Side chains at the interface between a minibinder and chloramphenicol acetyltransferase

The target is a chloramphenicol acetyltransferase from Mucilaginibacter, a member of an enzyme family that inactivates the antibiotic chloramphenicol.

Target sequence: MRTKIEIAGWLREDHFNLFNSFDEPYYSINVDIDVTAAYAKAKELGVTFYNYYLYSAITAINSHENFRLRAINDEVFLYDKINVTHVVLRPNGTFGFGYIPFVPTLEEFVALAKVETERILATKGLDLSIPNENIIHFSAMPSIKFTGLTHARSFGFKDSSTKLSVGKVTEVHGRKMMPLSITVHHGLIDGLHVGQFIELYQQVLNG

The binder is a helical protein of 73 residues, starting as: GVQKYIDKAKDIRKDAREGDIKALVAFRRLRDVFQEYVRDNSRDEMDKDDYEEFQDAYDEAVDAIFEQYKKEQ

Predicted structure:
């Protein structure tokens, strides 16, 4: 379900019109997040650390209105719910795209995630990500402690979905730290909103 | 057209709601229908109104699958 936002008179009218006029209206912010509590909590709950922070991310996204906005054909829509597309690595070194709907509990999310992983592992080719507006794109690079990141994108398409990437967890003074990259559409999301998302994500991770 | 995939999503929703198939089996079938639709309608040729209509039927099926999953627990 989505609601069209009337751009004329909208608080962000001028901001949206400026940035949406760019060929590349995107920017990225890279930070480190503290996943010490999240790692312990995932173990306590009997879920993978990956599924725990993936669900935490989509929960934080759904808790913030700007991250539920999408720009589609120069119009703006607010979605009631945002789902996740993520990368599933196969044992043969290829990958497919998994799609997991946002659901009210971690237990239900993990059950759906497992089904999707099994589907992807049962195929050999690239399962194309859908051109879906009510999603985020999530990827993990657990072998890379990145300090900056850029994404491949389809030239000529102004995809306004948020892209999240996480990297190698390292220990710093007894704390588990994970790099996070967030890429957003500036017509919909300013640095203030990214800061609010990071705080929400940290809160959800901590339990 | 898109109605074929909408009808498949509605059938899966019904089967899950009535308990004719397990919720997670229904979800697997729904994911297969979704991927079939995307493959048959390339990104460059996809009608966005049709896609939105299918997405609504898909989301309703997901909701029914979720409710059935809770009952199975």
């Amino acid at each position: 379900m989505r609601t069209k936002i009337e751009i004329a008179g909208w608080l962000r009218e001028d901001h949206f019109n400026l940035f949406n006029s760019f060929d590349e209206p995107y920017y990225s912010i890279n930070v480190d997040i503290d996943v010490t509590a999240a790692y312990a909590k995932a173990k306590e709950l009997g879920v993978t650390f990956y599924n725990y922070y993936l669900y935490s991310a989509i929960t934080a996204i759904n808790s913030h209105e700007n991250f539920r906005l999408r720009a589609i054909n120069d119009e703006v829509f607010l979605y009631d719910k945002i789902n996740v597309t993520h990368v599933v690595l196969r044992p043969n070194g290829t990958f497919g795209f998994g799609y997991i709907p946002f659901v009210p509990t971690l237990e239900e999310f993990v059950a759906l995630a497992k089904v999707e992983t099994e589907r992807i592992l049962a195929t050999k080719g690239l399962d194309l990500s859908i051109p879906n507006e009510n999603i985020i794109h999530f990827s993990a690079m657990p072998s890379i402690k990145f300090t900056g990141l850029t994404h491949a994108r389809s030239f000529g398409f102004k995809d306004s979905s948020t892209k999240l990437s996480v990297g190698k967890v390292t220990e710093v003074h007894g704390r588990k730290m994970m790099p996070l990259s967030i890429t957003v559409h500036h017509g919909l999301i300013d640095g203030l909103h990214v800061g609010q998302f990071i705080e929400l994500y940290q809160q959800v991770l901590n339990g | 057209g898109v109605q074929k995939y909408i009808d498949k999503a509605k059938d899966i929703r019904k089967d899950a709601r009535e308990g004719d198939i397990k919720a997670l089996v229904a979800f697997r079938r729904l994911r297969d229908v979704f991927q079939e639709y995307v493959r048959d309608n390339s990104r460059d040729e996809m009608d966005k109104d049709d896609y939105e209509e299918f997405q609504d039927a898909y989301d309703e099926a997901v909701d029914a699958i979720f409710e059935q999953y809770k009952k199975e627990q």

The site on the target includes a helix face bearing Glu108, Ala111, Leu112, Val115 and Arg119, strand residues such as Arg2 and Tyr99, and loops around Pro101 and from Asp127 to Asn134. The binder meets it with helices 2 and 3 and the loop between them. All the structures and binding outcomes here are computed, not measured. Each candidate is made from the best design so far, called the parent, and compared with it.

The first candidate, Phe34Arg, has a predicted affinity far above that of the starting design. On binder helix 2, phenylalanine lies against target Ile130, whereas arginine lies against Tyr99. Binder Glu52 and Gln55 also gain hydrogen bonds to target Tyr79 and Tyr99, respectively, while helix 2 loses some packing elsewhere. The benefit may therefore come partly from how the whole binder settles. This candidate becomes the parent.

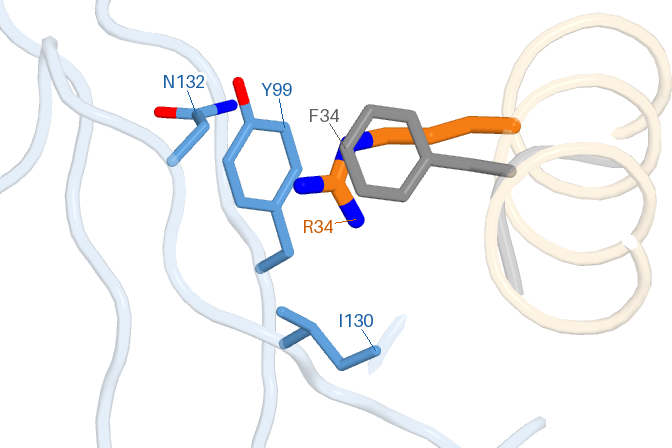
Phe34Arg, with the old side chain in gray, the new one in orange, and target Tyr99, Ile130 and Asn132 in blue. Dashes in these pictures mark polar contacts in a single prediction; the text follows the consensus of the predictions, so the two can differ.

Here Lys48Tyr lowers predicted binding. The lysine, on helix 3, forms a salt bridge with target Glu133. Tyrosine hydrogen-bonds to that glutamate and touches Ile72, but this apparently does not repay the loss of the charge pair. The parent keeps Lys48.

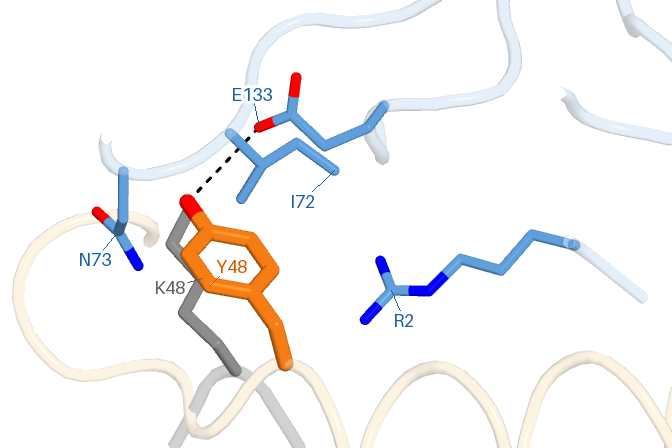
Lys48Tyr beside target Arg2, Ile72, Asn73 and Glu133.

Arg43Trp is predicted to leave binding about the same. In the binder's loop, arginine touches target Phe157, while tryptophan rests on Ile130 and Pro131. One patch of contact seems to be worth as much as the other, and the edit is not kept.

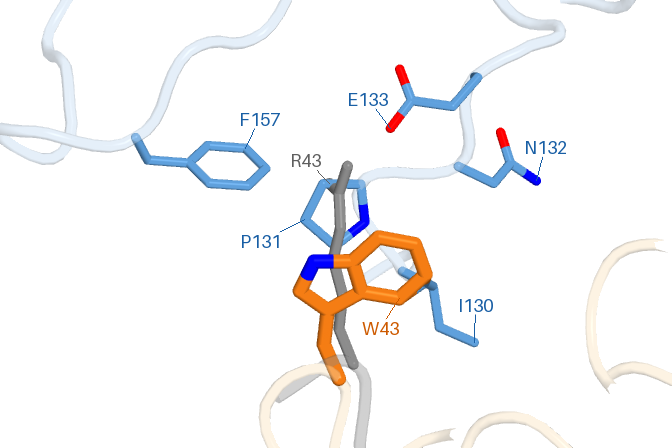
Arg43Trp with target Ile130, Pro131, Asn132, Glu133 and Phe157.

The Arg39Glu candidate is probably indistinguishable from the parent in modelled affinity. The edit, on helix 2, replaces a salt bridge to target Asp127 with two neighbouring negative charges. A new hydrogen bond from binder Gln35 to target Arg119 may compensate, as may relief of the repulsion between that arginine and binder Arg31. Arg39 stays.

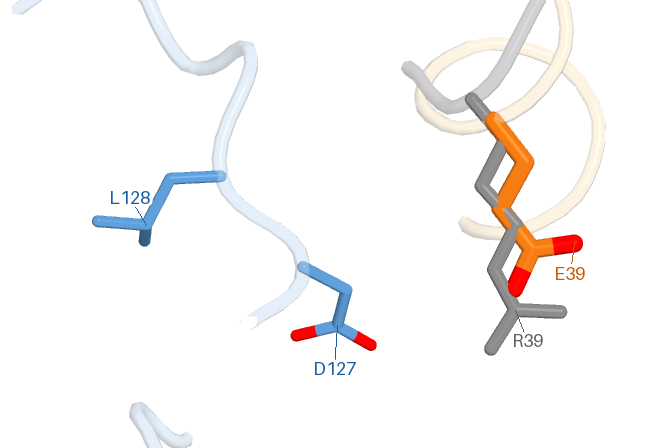
Arg39Glu near target Asp127 and Leu128.

In the Glu52Gln candidate, the computed interaction with the target is greatly weakened. Glutamate on helix 3 forms a salt bridge with target Arg2 and a hydrogen bond with Tyr79. Glutamine, similar in shape but neutral, keeps the hydrogen bond and loses the bridge. This suggests that the charge matters at this position, even though binder Asp49 now pairs with Arg2. The edit is dropped.

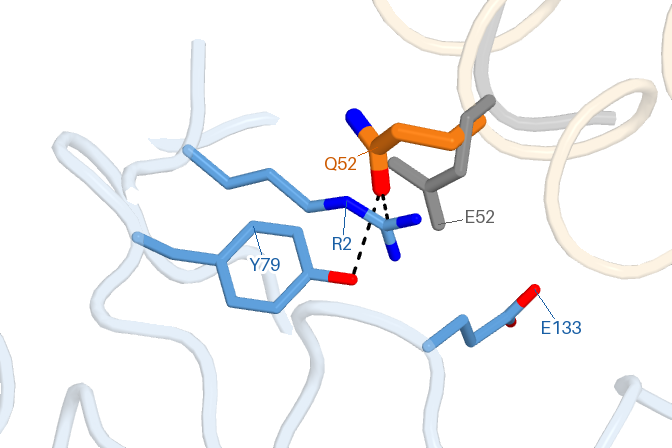
Glu52Gln with target Arg2, Tyr79 and Glu133.

With Gln35His, predicted affinity falls far below the parent's. Glutamine on helix 2 lies against target Arg119. The candidate cannot be placed reliably on the target, so a poor fit of the stiffer ring is only a guess. Gln35 remains.

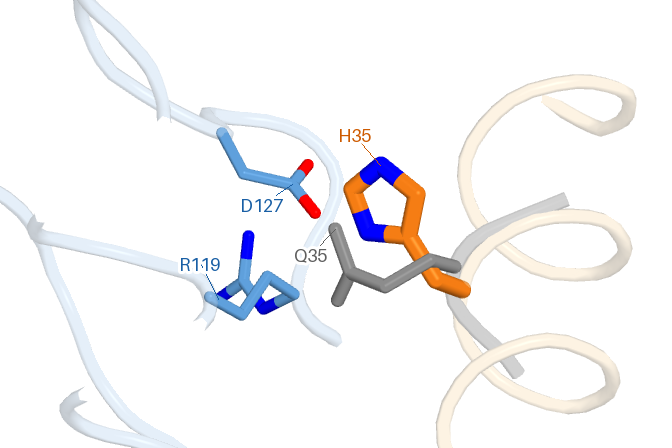
Gln35His near target Arg119 and Asp127.

Here Arg28Gln sharply lowers predicted binding. From helix 2, arginine touches target Val115 and forms a salt bridge with Glu118. A shorter, neutral glutamine cannot supply that charge, which is a plausible cause, although its binding geometry is too uncertain to check. The parent is unchanged.

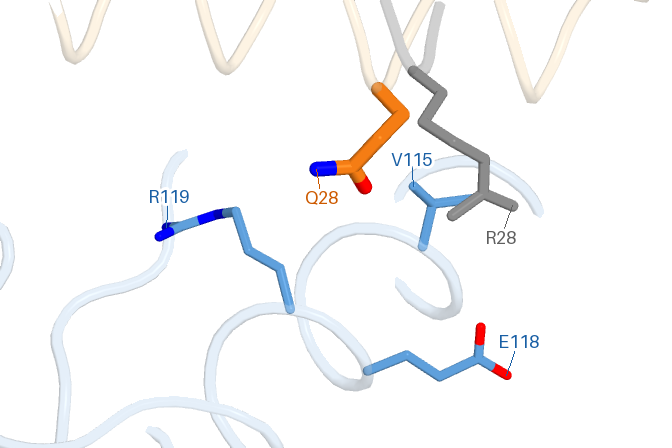
Arg28Gln beside target Val115, Glu118 and Arg119.

Asp56Glu is predicted to weaken binding greatly. Aspartate on helix 3 hydrogen-bonds to the backbone of target Met1. Glutamate keeps the charge but adds a methylene, so reach may be what matters, though there is no dependable model of this complex to confirm it. Asp56 is retained.

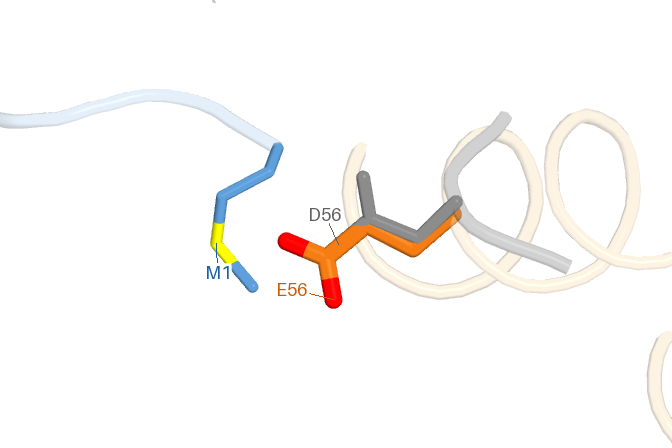
Asp56Glu next to target Met1.

The Ile65Lys candidate is expected to bind much more loosely than the parent. Isoleucine on helix 3 only grazes target Glu108, and the candidate has no trustworthy placement, so the contacts do not explain the loss. Perhaps the isoleucine supports the binder's own fold. The edit is discarded.

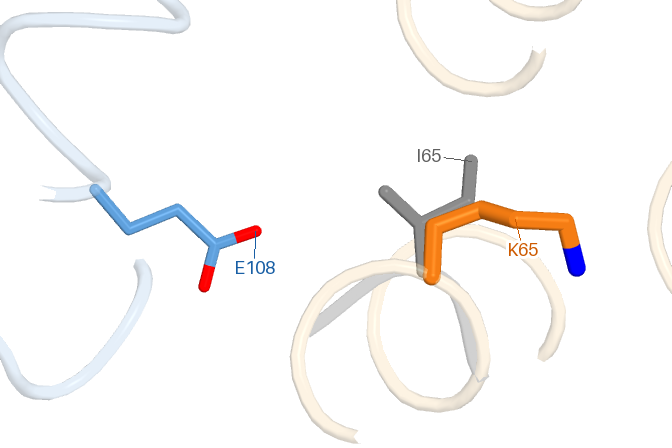
Ile65Lys laid onto the parent's pose, near target Glu108.

In the Phe66Leu candidate, the modelled interaction is strengthened. Phenylalanine on helix 3 contacts target Val103, Pro104, Thr105 and Glu108, of which leucine keeps only Val103 and Glu108. The smaller hydrophobic side chain may sit more comfortably where the target's loop meets its helix, since touching more residues need not mean fitting better. Leu66 joins Arg34 in the parent.

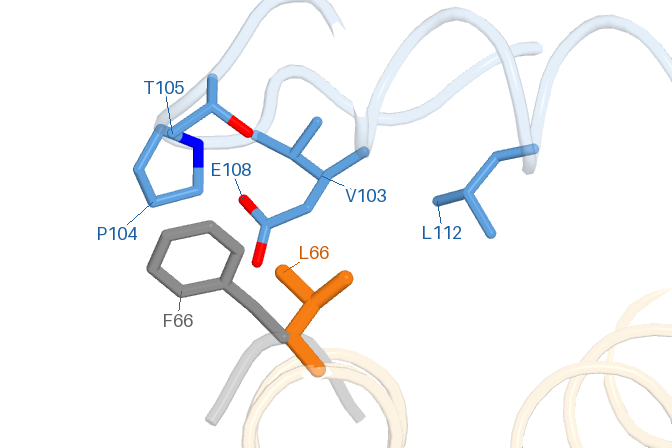
Phe66Leu with target Val103, Pro104, Thr105, Glu108 and Leu112.

For Arg34Leu, predicted affinity is greatly diminished. Arginine rests on target Tyr99, while the leucine candidate finds no convincing position on the target. Both phenylalanine and leucine fare much worse than arginine here, which suggests a need for its length or its charged, hydrogen-bonding tip. Arg34 stays.

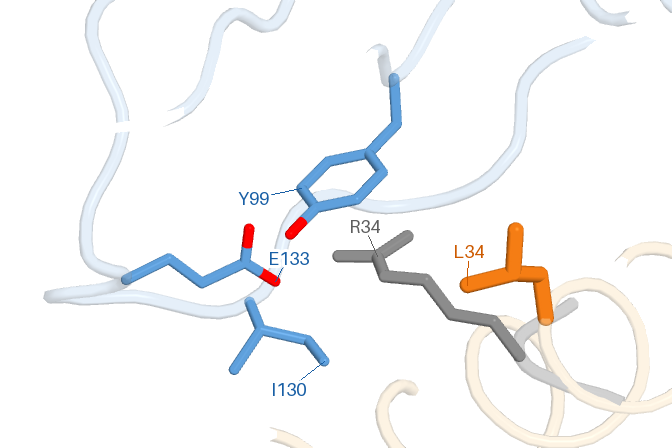
Arg34Leu laid onto the parent's pose, with target Tyr99, Ile130 and Glu133.

Here Tyr51Val raises predicted binding. In the parent, this helix 3 tyrosine merely brushes target Ile130 and Asn134, whereas valine nestles against Ile130, Pro131 and Asn132. A compact side chain probably lets this loop sit closer. Helix 2 contacts shift too: binder Arg31 gains a salt bridge to target Glu116 as binder Arg28 loses its bridge to Glu118. Val51 is carried forward with Arg34 and Leu66.

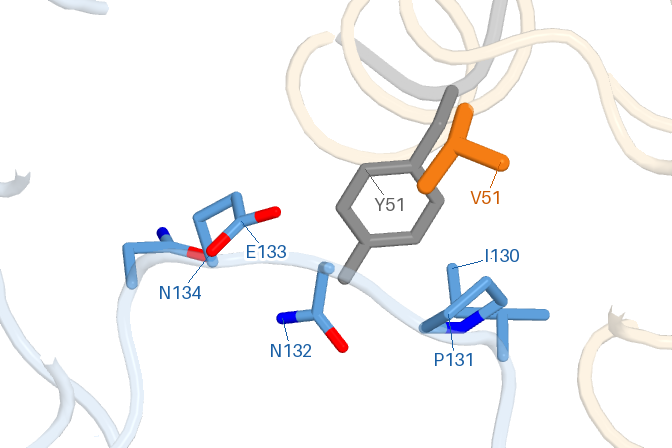
Tyr51Val beside the target loop from Ile130 to Asn134.

Tyr58Trp is predicted to leave binding essentially unchanged. Either ring, projecting from helix 3, lies against target Tyr99, and tryptophan also reaches Pro101. Binder Arg34 gains a hydrogen bond to Tyr99, but binder Arg43 loses contact with target Pro131. Tyrosine seems to offer enough aromatic surface already, and it remains in the parent.

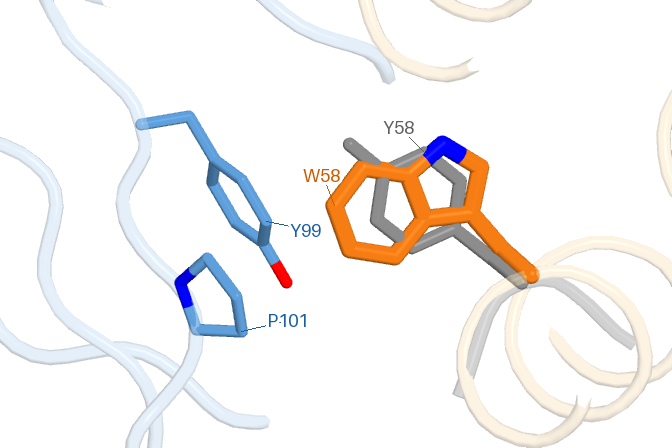
Tyr58Trp with target Tyr99 and Pro101.

The Phe27Glu candidate is expected to bind far more loosely than the parent. Phenylalanine on helix 2 covers a hydrophobic patch made of target Pro101, Leu112 and Val115. Glutamate loses Pro101 and sets a charge against the other two, where it would probably shed water without gaining a partner. The edit is not kept.

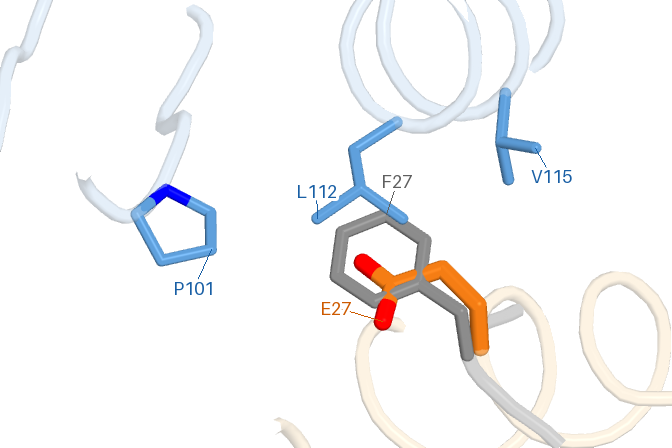
Phe27Glu with target Pro101, Leu112 and Val115.

In the Tyr37Trp candidate, the computed interaction is preserved. Both aromatic side chains reach from helix 2 to target Ile130. The larger ring finds no new partner, and binder Arg43 loses its contact with target Pro131 at little apparent cost. The parent keeps Tyr37.

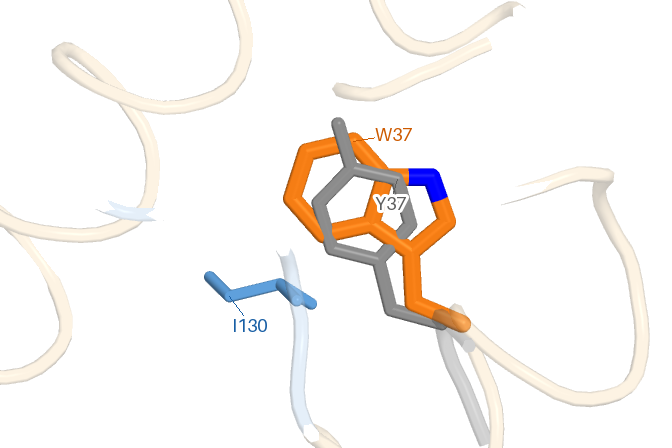
Tyr37Trp next to target Ile130.

With Lys48Met, predicted affinity stays near the parent's. Lysine touches target Ile72 and Asn73 and pairs with Glu133, while methionine instead leans on Pro131. The salt bridge thus appears replaceable, so the earlier loss with tyrosine may owe something to its bulky, rigid ring and cannot be blamed on charge alone. Lys48 is retained.

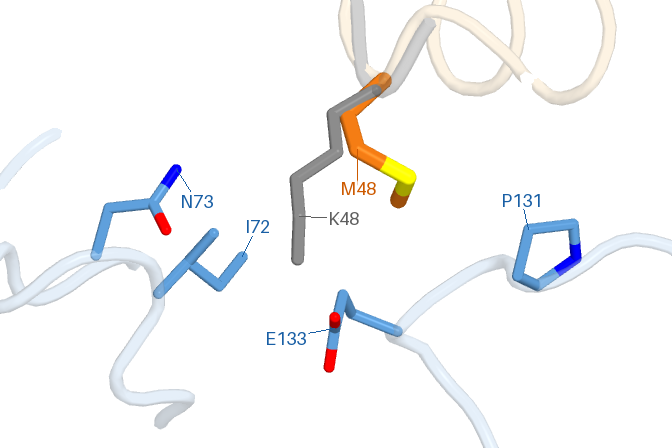
Lys48Met with target Ile72, Asn73, Pro131 and Glu133.

The best design overall is Phe34Arg+Tyr51Val+Phe66Leu. It is predicted to bind far better than the start, and its interface is modelled with confidence.

Final sequence: GVQKYIDKAKDIRKDAREGDIKALVAFRRLRDVRQEYVRDNSRDEMDKDDVEEFQDAYDEAVDAILEQYKKEQ

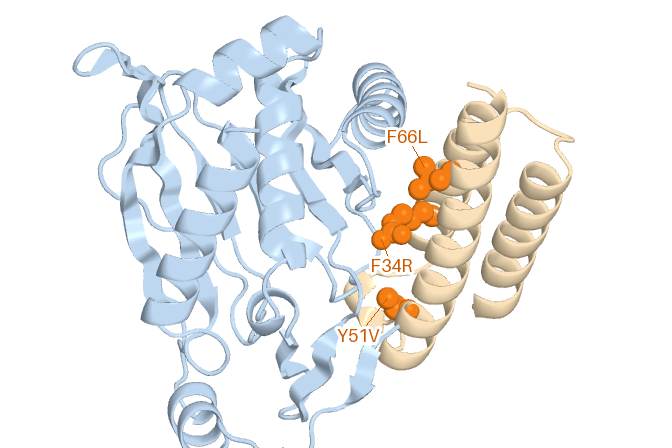
The whole final complex, with the target in pale blue, the binder in pale orange, and binder Arg34, Val51 and Leu66 as orange spheres.

Against this target, the predictions favor well-fitted hydrophobic side chains flanked by specific polar contacts. On the binder, Phe27 covers the target's Pro101, Leu112 and Val115 patch, a compact Val51 meets the loop around Ile130, and Leu66 lies against Val103 and Glu108. Position 34 favors arginine, which in the final model touches target Tyr99 and Ile130 and hydrogen-bonds to Ser129 and Asn132. Position 52 favors a negative charge facing target Arg2. Binder Arg28, Gln35, Asp56 and Ile65 are also worth keeping, although each case rests on a single substitution with an uncertain structure.

The predictions argue against a negative charge at binder position 27, phenylalanine or leucine at 34, and the aromatic rings tried at 48, 51 and 66. They tolerate tryptophan at 37, 43 or 58, glutamate at 39 and methionine at 48, but none of these brings a clear gain.